Client: The target is a glutaredoxin from Salisediminibacterium: MISEPITVYISKGCPYCEKVIAHLEEHDATFQVKNVSEDDDAFKEWKSINPMGTPLTVKGDRQVLGFSAEKLDALI

The starting antibody Fv, its heavy (HC) and light (LC) chains each numbered sequentially, is: VH: EVQLQESGAELVRPGTSVKMSCKAAGYSFTDYDIGWVKQRPGHGLEWIGDIDLYFGKTNYNEKFKGKATLTADTSSSTAYMQLSSLTSEDSALYYCARALSPGSGQLDYWGQGTLVTVSA VL: DIVMTQSPASLSASVGETVTITCRASENIYFQLTWYQQKQGKSPQLLVYNGEFPLEGVPSRFSGSGSGTQFSLKINSLQPEDFGSYYCQHNLGVPLTFGTGTKLEIK

Folding the sequences together gives this model.
Amino acid sequence: MISEPITVYISKGCPYCEKVIAHLEEHDATFQVKNVSEDDDAFKEWKSINPMGTPLTVKGDRQVLGFSAEKLDALI
Amino acid sequence: EVQLQESGAELVRPGTSVKMSCKAAGYSFTDYDIGWVKQRPGHGLEWIGDIDLYFGKTNYNEKFKGKATLTADTSSSTAYMQLSSLTSEDSALYYCARALSPGSGQLDYWGQGTLVTVSA
Amino acid sequence: DIVMTQSPASLSASVGETVTITCRASENIYFQLTWYQQKQGKSPQLLVYNGEFPLEGVPSRFSGSGSGTQFSLKINSLQPEDFGSYYCQHNLGVPLTFGTGTKLEIK
Repeated sequence: MISEPITVYISKGCPYCEKVIAHLEEHDATFQVKNVSEDDDAFKEWKSINPMGTPLTVKGDRQVLGFSAEKLDALI
Repeated sequence: EVQLQESGAELVRPGTSVKMSCKAAGYSFTDYDIGWVKQRPGHGLEWIGDIDLYFGKTNYNEKFKGKATLTADTSSSTAYMQLSSLTSEDSALYYCARALSPGSGQLDYWGQGTLVTVSA
Repeated sequence: DIVMTQSPASLSASVGETVTITCRASENIYFQLTWYQQKQGKSPQLLVYNGEFPLEGVPSRFSGSGSGTQFSLKINSLQPEDFGSYYCQHNLGVPLTFGTGTKLEIK
């Protein structure tokens, strides 16, 4: 039972985006991926949350910028 | 406060090597990449490469492969760059700088620069 | 490699004027452009990241805009401390490259 979806914001040329996705998949997390380079609506969402970088993993009010296994696991 | 302190100026001969340091303070060293930039009058700024301090992964501008070697010592919060087989073209001011976010290469805090002068 | 071309190469302006510096990328870099200021004898300082976002502490008179291949840095009401060199940089992929630079001189 998941109260809030996990969204991973990614961009073109993003060096750690695949690593975050693989990590979430390995832990059987349910999540969606949005590409801020190619989707204007995704860009607007990301901009309103934290435009400092990608990957940005968001669940509710919580966010993780970049890759941290500990911080990502805390969202799962 | 974030600080990057680079090692002092180097006057060296062609064909030798030099290793410069970049000591970080005021933040969690392994949470941020360190990039290196070369500046010469008339040549602007050139990105040399960076090192991801969480994974230890390096990325190099192909132009500097074989010339520059990037390393770090996480226990001393210090990044290093070694330049090998020095020529007069390597005379420059070399900066280390911290990336704004992981993998971004957008450099928010810069060291003061290490001046390398290669003199025959 | 992505070539970043800035114009003008140099610019003189008076205090209080508004100036615009441009940066053109040789291919689509989406939003992934950063502006730096380098004052004489100092290290570069990041002003604007990802096209339009000012770094914390940057005066509001600096604004970035653009996407794709054409970007601009606008400086409203120019101040004496704004003189120096300005560089753009893309971070779409390796190698990261800087623009050719714009030297801003205050009349």

Consultant: Every structure here is predicted, and every verdict on binding is computed from those structures rather than measured.

Client: Consider LC Phe53Trp, in CDR-L2, where the phenylalanine rests against the target's Lys47 and Pro51. Does it raise, lower or preserve predicted binding?

Consultant: It lowers it sharply. Tryptophan keeps both contacts and adds target Phe43, so the contacts don't explain the drop. The larger ring may fit awkwardly.

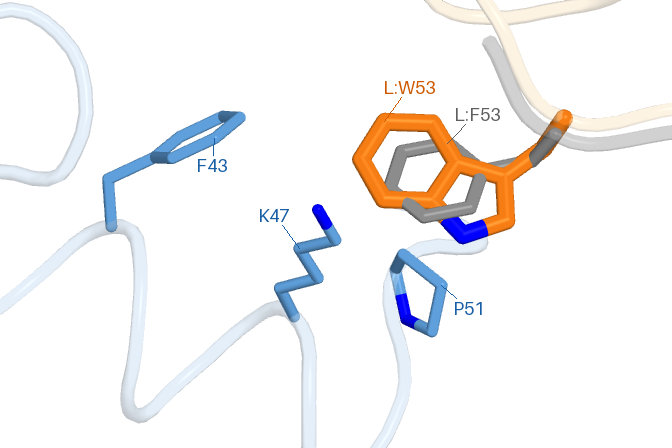
LC Phe53Trp beside target Phe43, Lys47 and Pro51, with the old side chain gray, the new orange and the target blue. Throughout, dashed lines are the polar contacts of just the one model drawn; some don't hold up in repeat predictions, and the text doesn't count them.

Client: Is LC Tyr49Leu + Glu52Asp + Phe53Pro predicted to bind better? Besides Phe53's contacts, framework Tyr49 touches target Met52, and Glu52 forms a salt bridge with target Lys47.

Consultant: No, far worse, with no reliable pose. Removing two aromatic rings and shortening the acid probably undermines this patch.

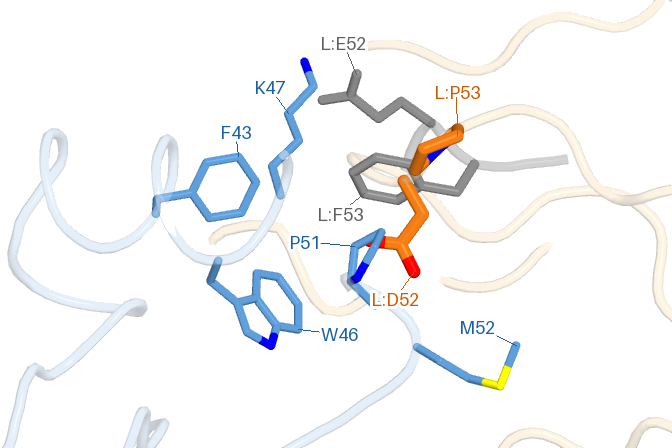
LC Phe53Pro + Glu52Asp, overlaid on the earlier pose, near target Lys47, Pro51 and Met52.

Client: Should binding improve with HC Gly103Leu? This CDR-H3 glycine grazes target Pro15 and Tyr16.

Consultant: No, it is predicted to weaken. Leucine packs against both, but the loop may need glycine's flexibility or small size.

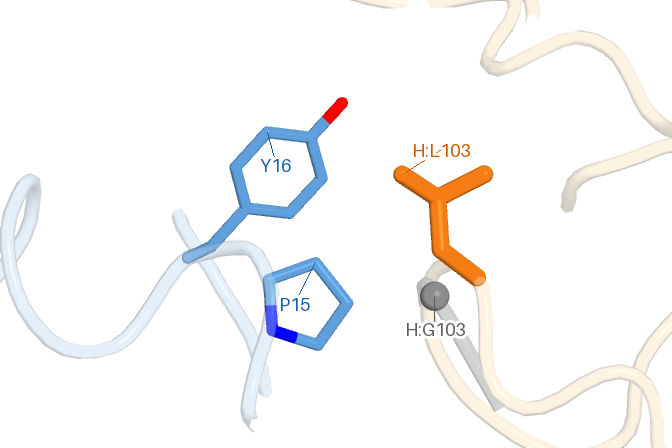
HC Gly103Leu with target Pro15 and Tyr16.

Client: Take HC Asp52Ile + LC Phe31Tyr. Asp52 hydrogen-bonds to target Tyr16, while Phe31 nestles among target Ser11, Val36, Phe43 and Trp46. Which way does predicted binding move?

Consultant: Down. Isoleucine only packs against Tyr16, which now bonds to HC Asp33, and tyrosine adds target Ser37. Losing the original hydrogen bond or putting a hydroxyl in a largely hydrophobic pocket could be responsible.

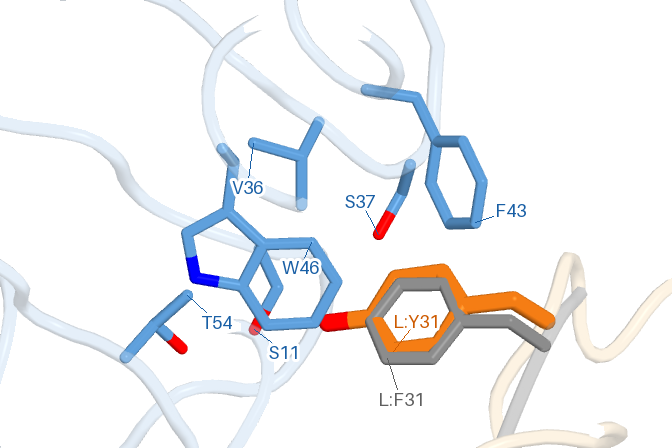
LC Phe31Tyr among target Ser11, Val36, Ser37, Phe43 and Trp46.

Client: Is LC Glu52Gln, which neutralizes target Lys47's salt-bridge partner, predicted to be the better binder?

Consultant: No, comparable. Glutamine hydrogen-bonds to Lys47, suggesting that a polar partner of this length suffices. The starting sequence remains the working design.

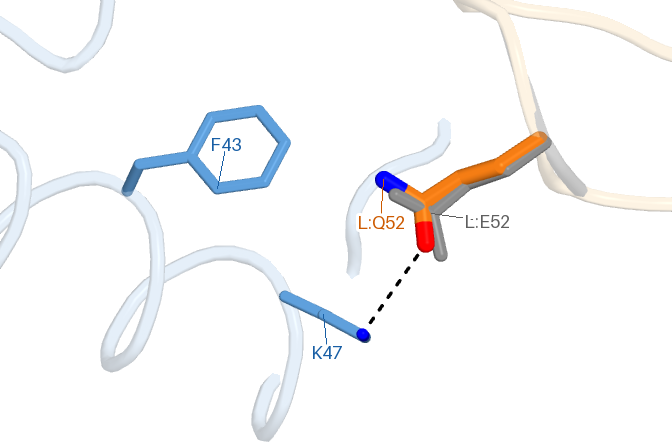
LC Glu52Gln near target Phe43 and Lys47.

Client: Is binding expected to improve with HC Gln106Ser? This CDR-H3 glutamine only brushes target Met52.

Consultant: Yes, and this becomes the working design. Serine makes no lasting target contact, so the benefit may be indirect, perhaps less crowding around the loop.

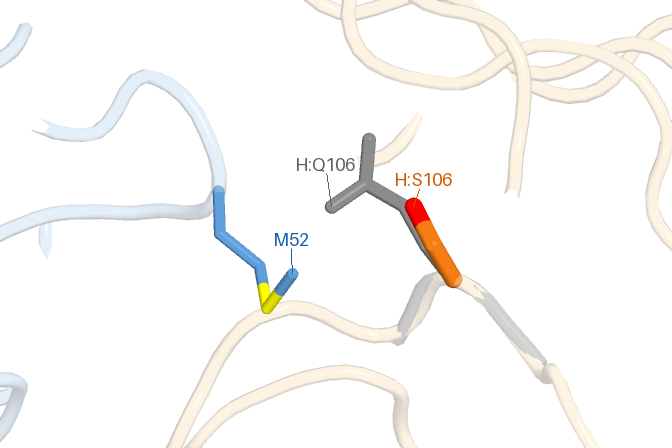
HC Gln106Ser near target Met52.

Client: Consider HC Phe55Glu + Ser101Tyr. Phe55 lies against target Tyr16, Lys19 and Phe67; Ser101 bonds to the target's Met52 backbone and touches its Leu65. What happens to predicted binding?

Consultant: It falls. Glutamate pairs with Lys19, and tyrosine packs against target Met52, Gly53 and Leu65 while bonding to the Thr54 backbone. These gains may not repay the lost aromatic packing, and HC Tyr54 also loses its bond to the target's Ala69 backbone.

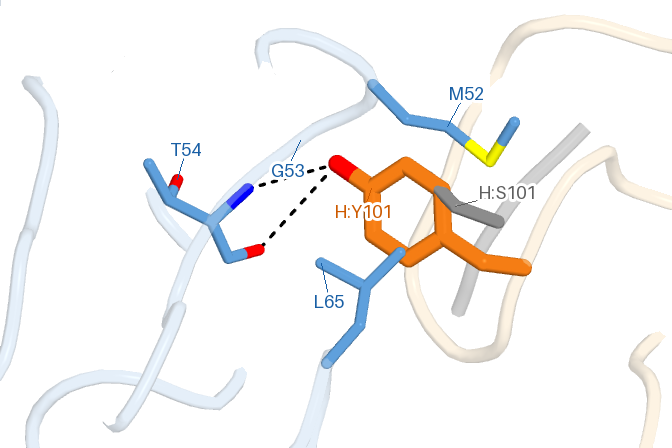
HC Ser101Tyr with target Met52, Gly53, Thr54 and Leu65.

Client: Is HC Phe55Val + LC Phe31Leu + LC Tyr49Val predicted to do better? The old rings contact the target around Tyr16, Trp46 and Met52, respectively.

Consultant: No, far worse, and no dependable pose emerges. Smaller aliphatic side chains probably cannot cover those surfaces, though no single swap can be blamed.

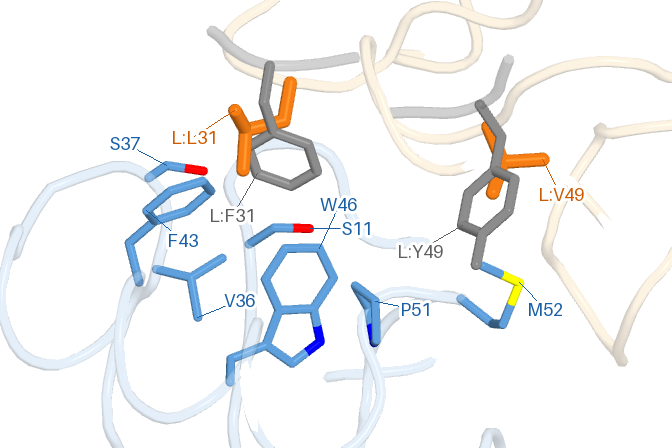
LC Phe31Leu + Tyr49Val near target Val36, Phe43, Trp46 and Met52.

Client: Should HC Gly105Tyr + LC Pro54Leu + LC Leu92Val bind better? Only Leu92, in CDR-L3, has a steady contact, with target Lys12.

Consultant: No, the prediction is worse. Tyrosine reaches target Pro15, the new leucine stays clear, and valine just skims target Lys12 and Gly13. LC Phe31 also loses target Ser11, so looser packing along that stretch may contribute.

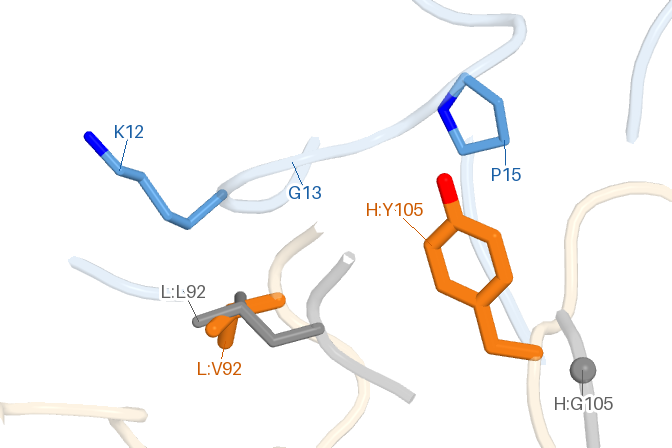
LC Leu92Val + HC Gly105Tyr near target Lys12, Gly13 and Pro15.

Client: Take HC Lys57Glu + LC Gln32Lys. Lys57, in CDR-H2, has no steady partner; Gln32, in CDR-L1, grazes target Ser11, Lys12 and Ser37. Does predicted binding rise, fall or hold?

Consultant: It rises, and both swaps join the working design. Glutamate forms a salt bridge with target Lys19, replacing a like charge with an opposite one. The new lysine hydrogen-bonds to Ser11 and the Lys12 backbone. Either or both could explain the gain.

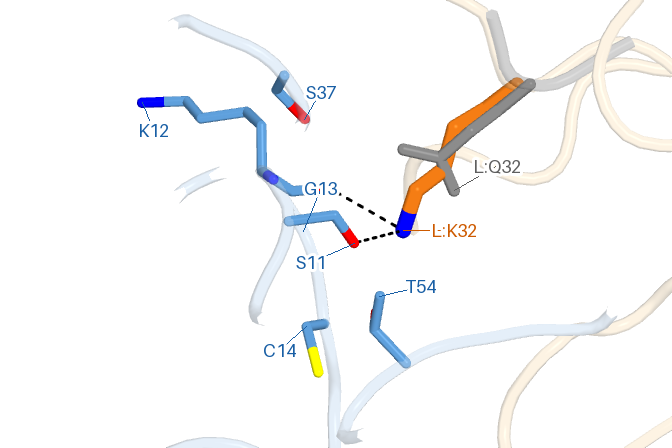
LC Gln32Lys with target Ser11, Lys12 and Ser37.

Client: Is HC Phe55Leu + LC Phe53His predicted to be the better binder? Phe55 still covers target Tyr16, Lys19 and Phe67; Phe53 now meets target Phe43, Lys47 and Pro51.

Consultant: No, worse. Leucine keeps the same neighbors, while histidine loses Phe43. Both sites may prefer phenylalanine's flat, nonpolar face.

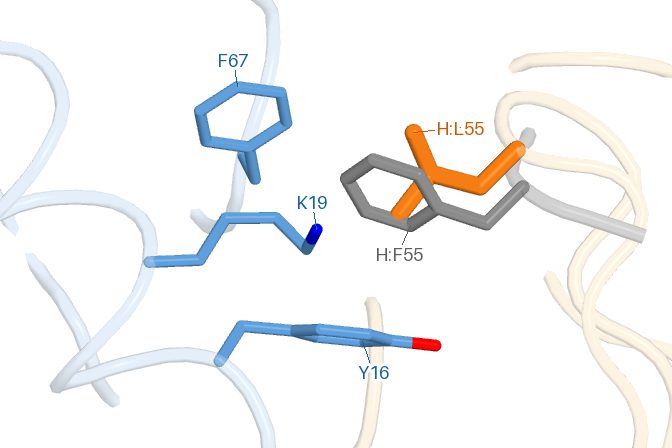
HC Phe55Leu against target Tyr16, Lys19 and Phe67.

Client: Is binding expected to improve with HC Tyr54Gln + LC Leu92Val? Tyr54 lies on target Phe67 and Ser68 and bonds to the Ala69 backbone; Leu92 touches target Lys12.

Consultant: No, to weaken. Valine keeps Lys12 this time. Glutamine touches Phe67 and bonds to its backbone but gives up Ser68 and Ala69, a plausible cost.

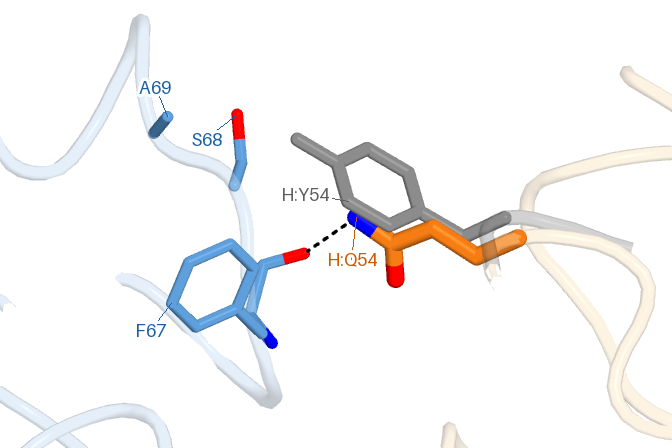
HC Tyr54Gln near target Phe67, Ser68 and Ala69.

Client: Consider HC Tyr54Ile + Glu57Val + Ser101Phe. The old residues bond to the target's Ala69 backbone, Lys19 side chain and Met52 backbone, respectively. Where does predicted binding go?

Consultant: Steeply down. Isoleucine shifts to target Tyr16, valine loses contact, and phenylalanine packs against target Met52, Gly53 and Leu65. Hydrophobic contact apparently cannot make up for the lost polar bonds.

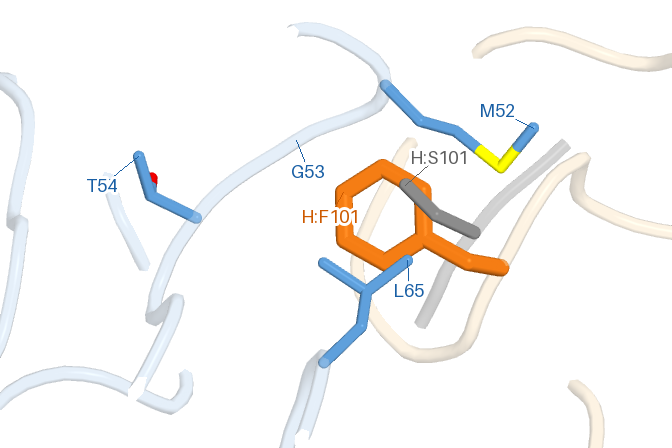
HC Ser101Phe with target Met52, Gly53, Thr54 and Leu65.

Client: Is LC Phe31Leu + Leu92Ile predicted to do better? Phe31 touches target Ser11, Val36, Ser37, Phe43 and Trp46, and Leu92 meets target Lys12.

Consultant: No, far worse. Isoleucine retains Lys12, but the leucine at 31 reaches only Phe43, so an underfilled pocket is the likelier cause.

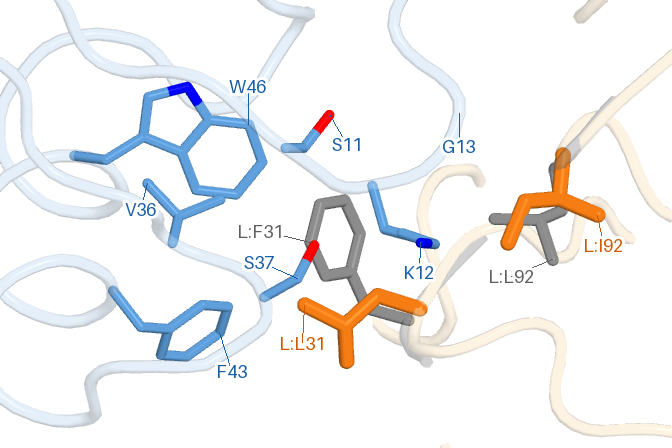
LC Phe31Leu + Leu92Ile near target Lys12, Val36, Phe43 and Trp46.

Client: Should binding improve with LC Tyr30Asp + Phe31Ser? Tyr30 leans on target Lys12 and Ser37, beside Phe31's pocket.

Consultant: No, it is predicted to be far worse, with no trustworthy pose. Two small polar residues probably strip CDR-L1 of its packing surface.

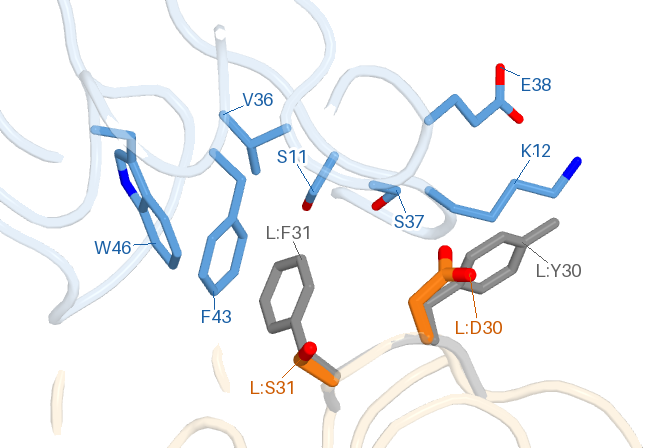
LC Tyr30Asp + Phe31Ser, overlaid on the earlier pose, near target Lys12, Ser37, Phe43 and Trp46.

Client: Take HC Asp33Phe + HC Gly105Val + LC Pro54Leu. Asp33, in CDR-H1, brushes target Tyr16; the others have no steady contact. Does predicted binding rise, fall or hold?

Consultant: It rises, and all three swaps are kept. Phenylalanine packs against target Pro15 and Tyr16, valine grazes Pro15, and leucine stays clear. CDR-H3 trades some packing for a backbone hydrogen bond between HC Gly103 and target Thr54. The new ring plausibly helps, but no variant isolates it.

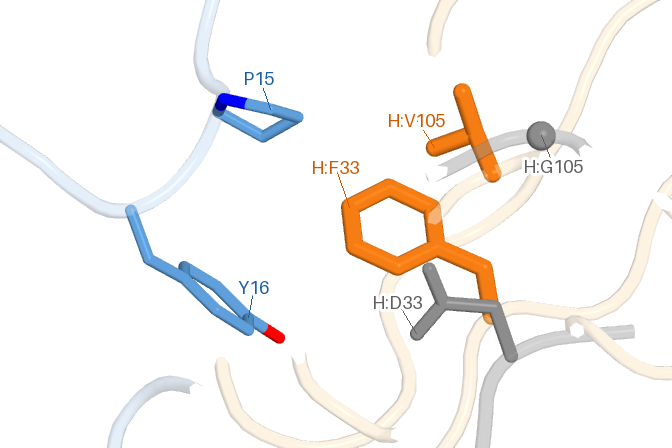
HC Asp33Phe + Gly105Val beside target Pro15 and Tyr16.

Client: Which design comes out best overall?

Consultant: That one, carrying HC Asp33Phe + Lys57Glu + Gly105Val + Gln106Ser and LC Gln32Lys + Pro54Leu. Its modelled interface is confident, and it is predicted to bind far better than the start: VH: EVQLQESGAELVRPGTSVKMSCKAAGYSFTDYFIGWVKQRPGHGLEWIGDIDLYFGETNYNEKFKGKATLTADTSSSTAYMQLSSLTSEDSALYYCARALSPGSVSLDYWGQGTLVTVSA VL: DIVMTQSPASLSASVGETVTITCRASENIYFKLTWYQQKQGKSPQLLVYNGEFLLEGVPSRFSGSGSGTQFSLKINSLQPEDFGSYYCQHNLGVPLTFGTGTKLEIK

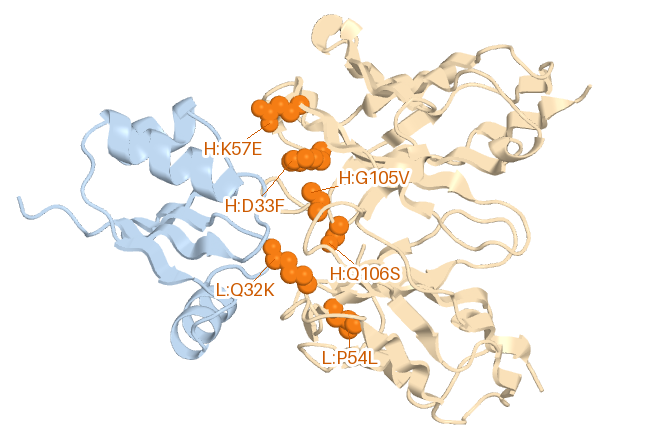
The final complex, with the target pale blue, the binder pale orange and side chains that differ from the start as orange spheres.

Client: What does this target want from a binder?

Consultant: The predictions favor aromatic rings on both sides of the interface. LC Phe31 fills the pocket by target Val36, Phe43 and Trp46, with LC Tyr30 alongside, while LC Phe53 and Tyr49 cover target Pro51 and Met52. HC Phe33, Tyr54 and Phe55 cover target Pro15, Tyr16 and Phe67.

Around these, they favor matched polar partners: HC Glu57 for target Lys19, HC Asp52 for target Tyr16, LC Lys32 for target Ser11 and the Lys12 backbone, and glutamate or glutamine at LC 52 for target Lys47. Small residues suit HC 101, 103 and 106.

They disfavor tryptophan at LC 53, leucine at HC 103, and trading the contact rings for smaller side chains, though that last lesson rests on combined swaps. Added bulk can bring new contacts and still weaken predicted binding.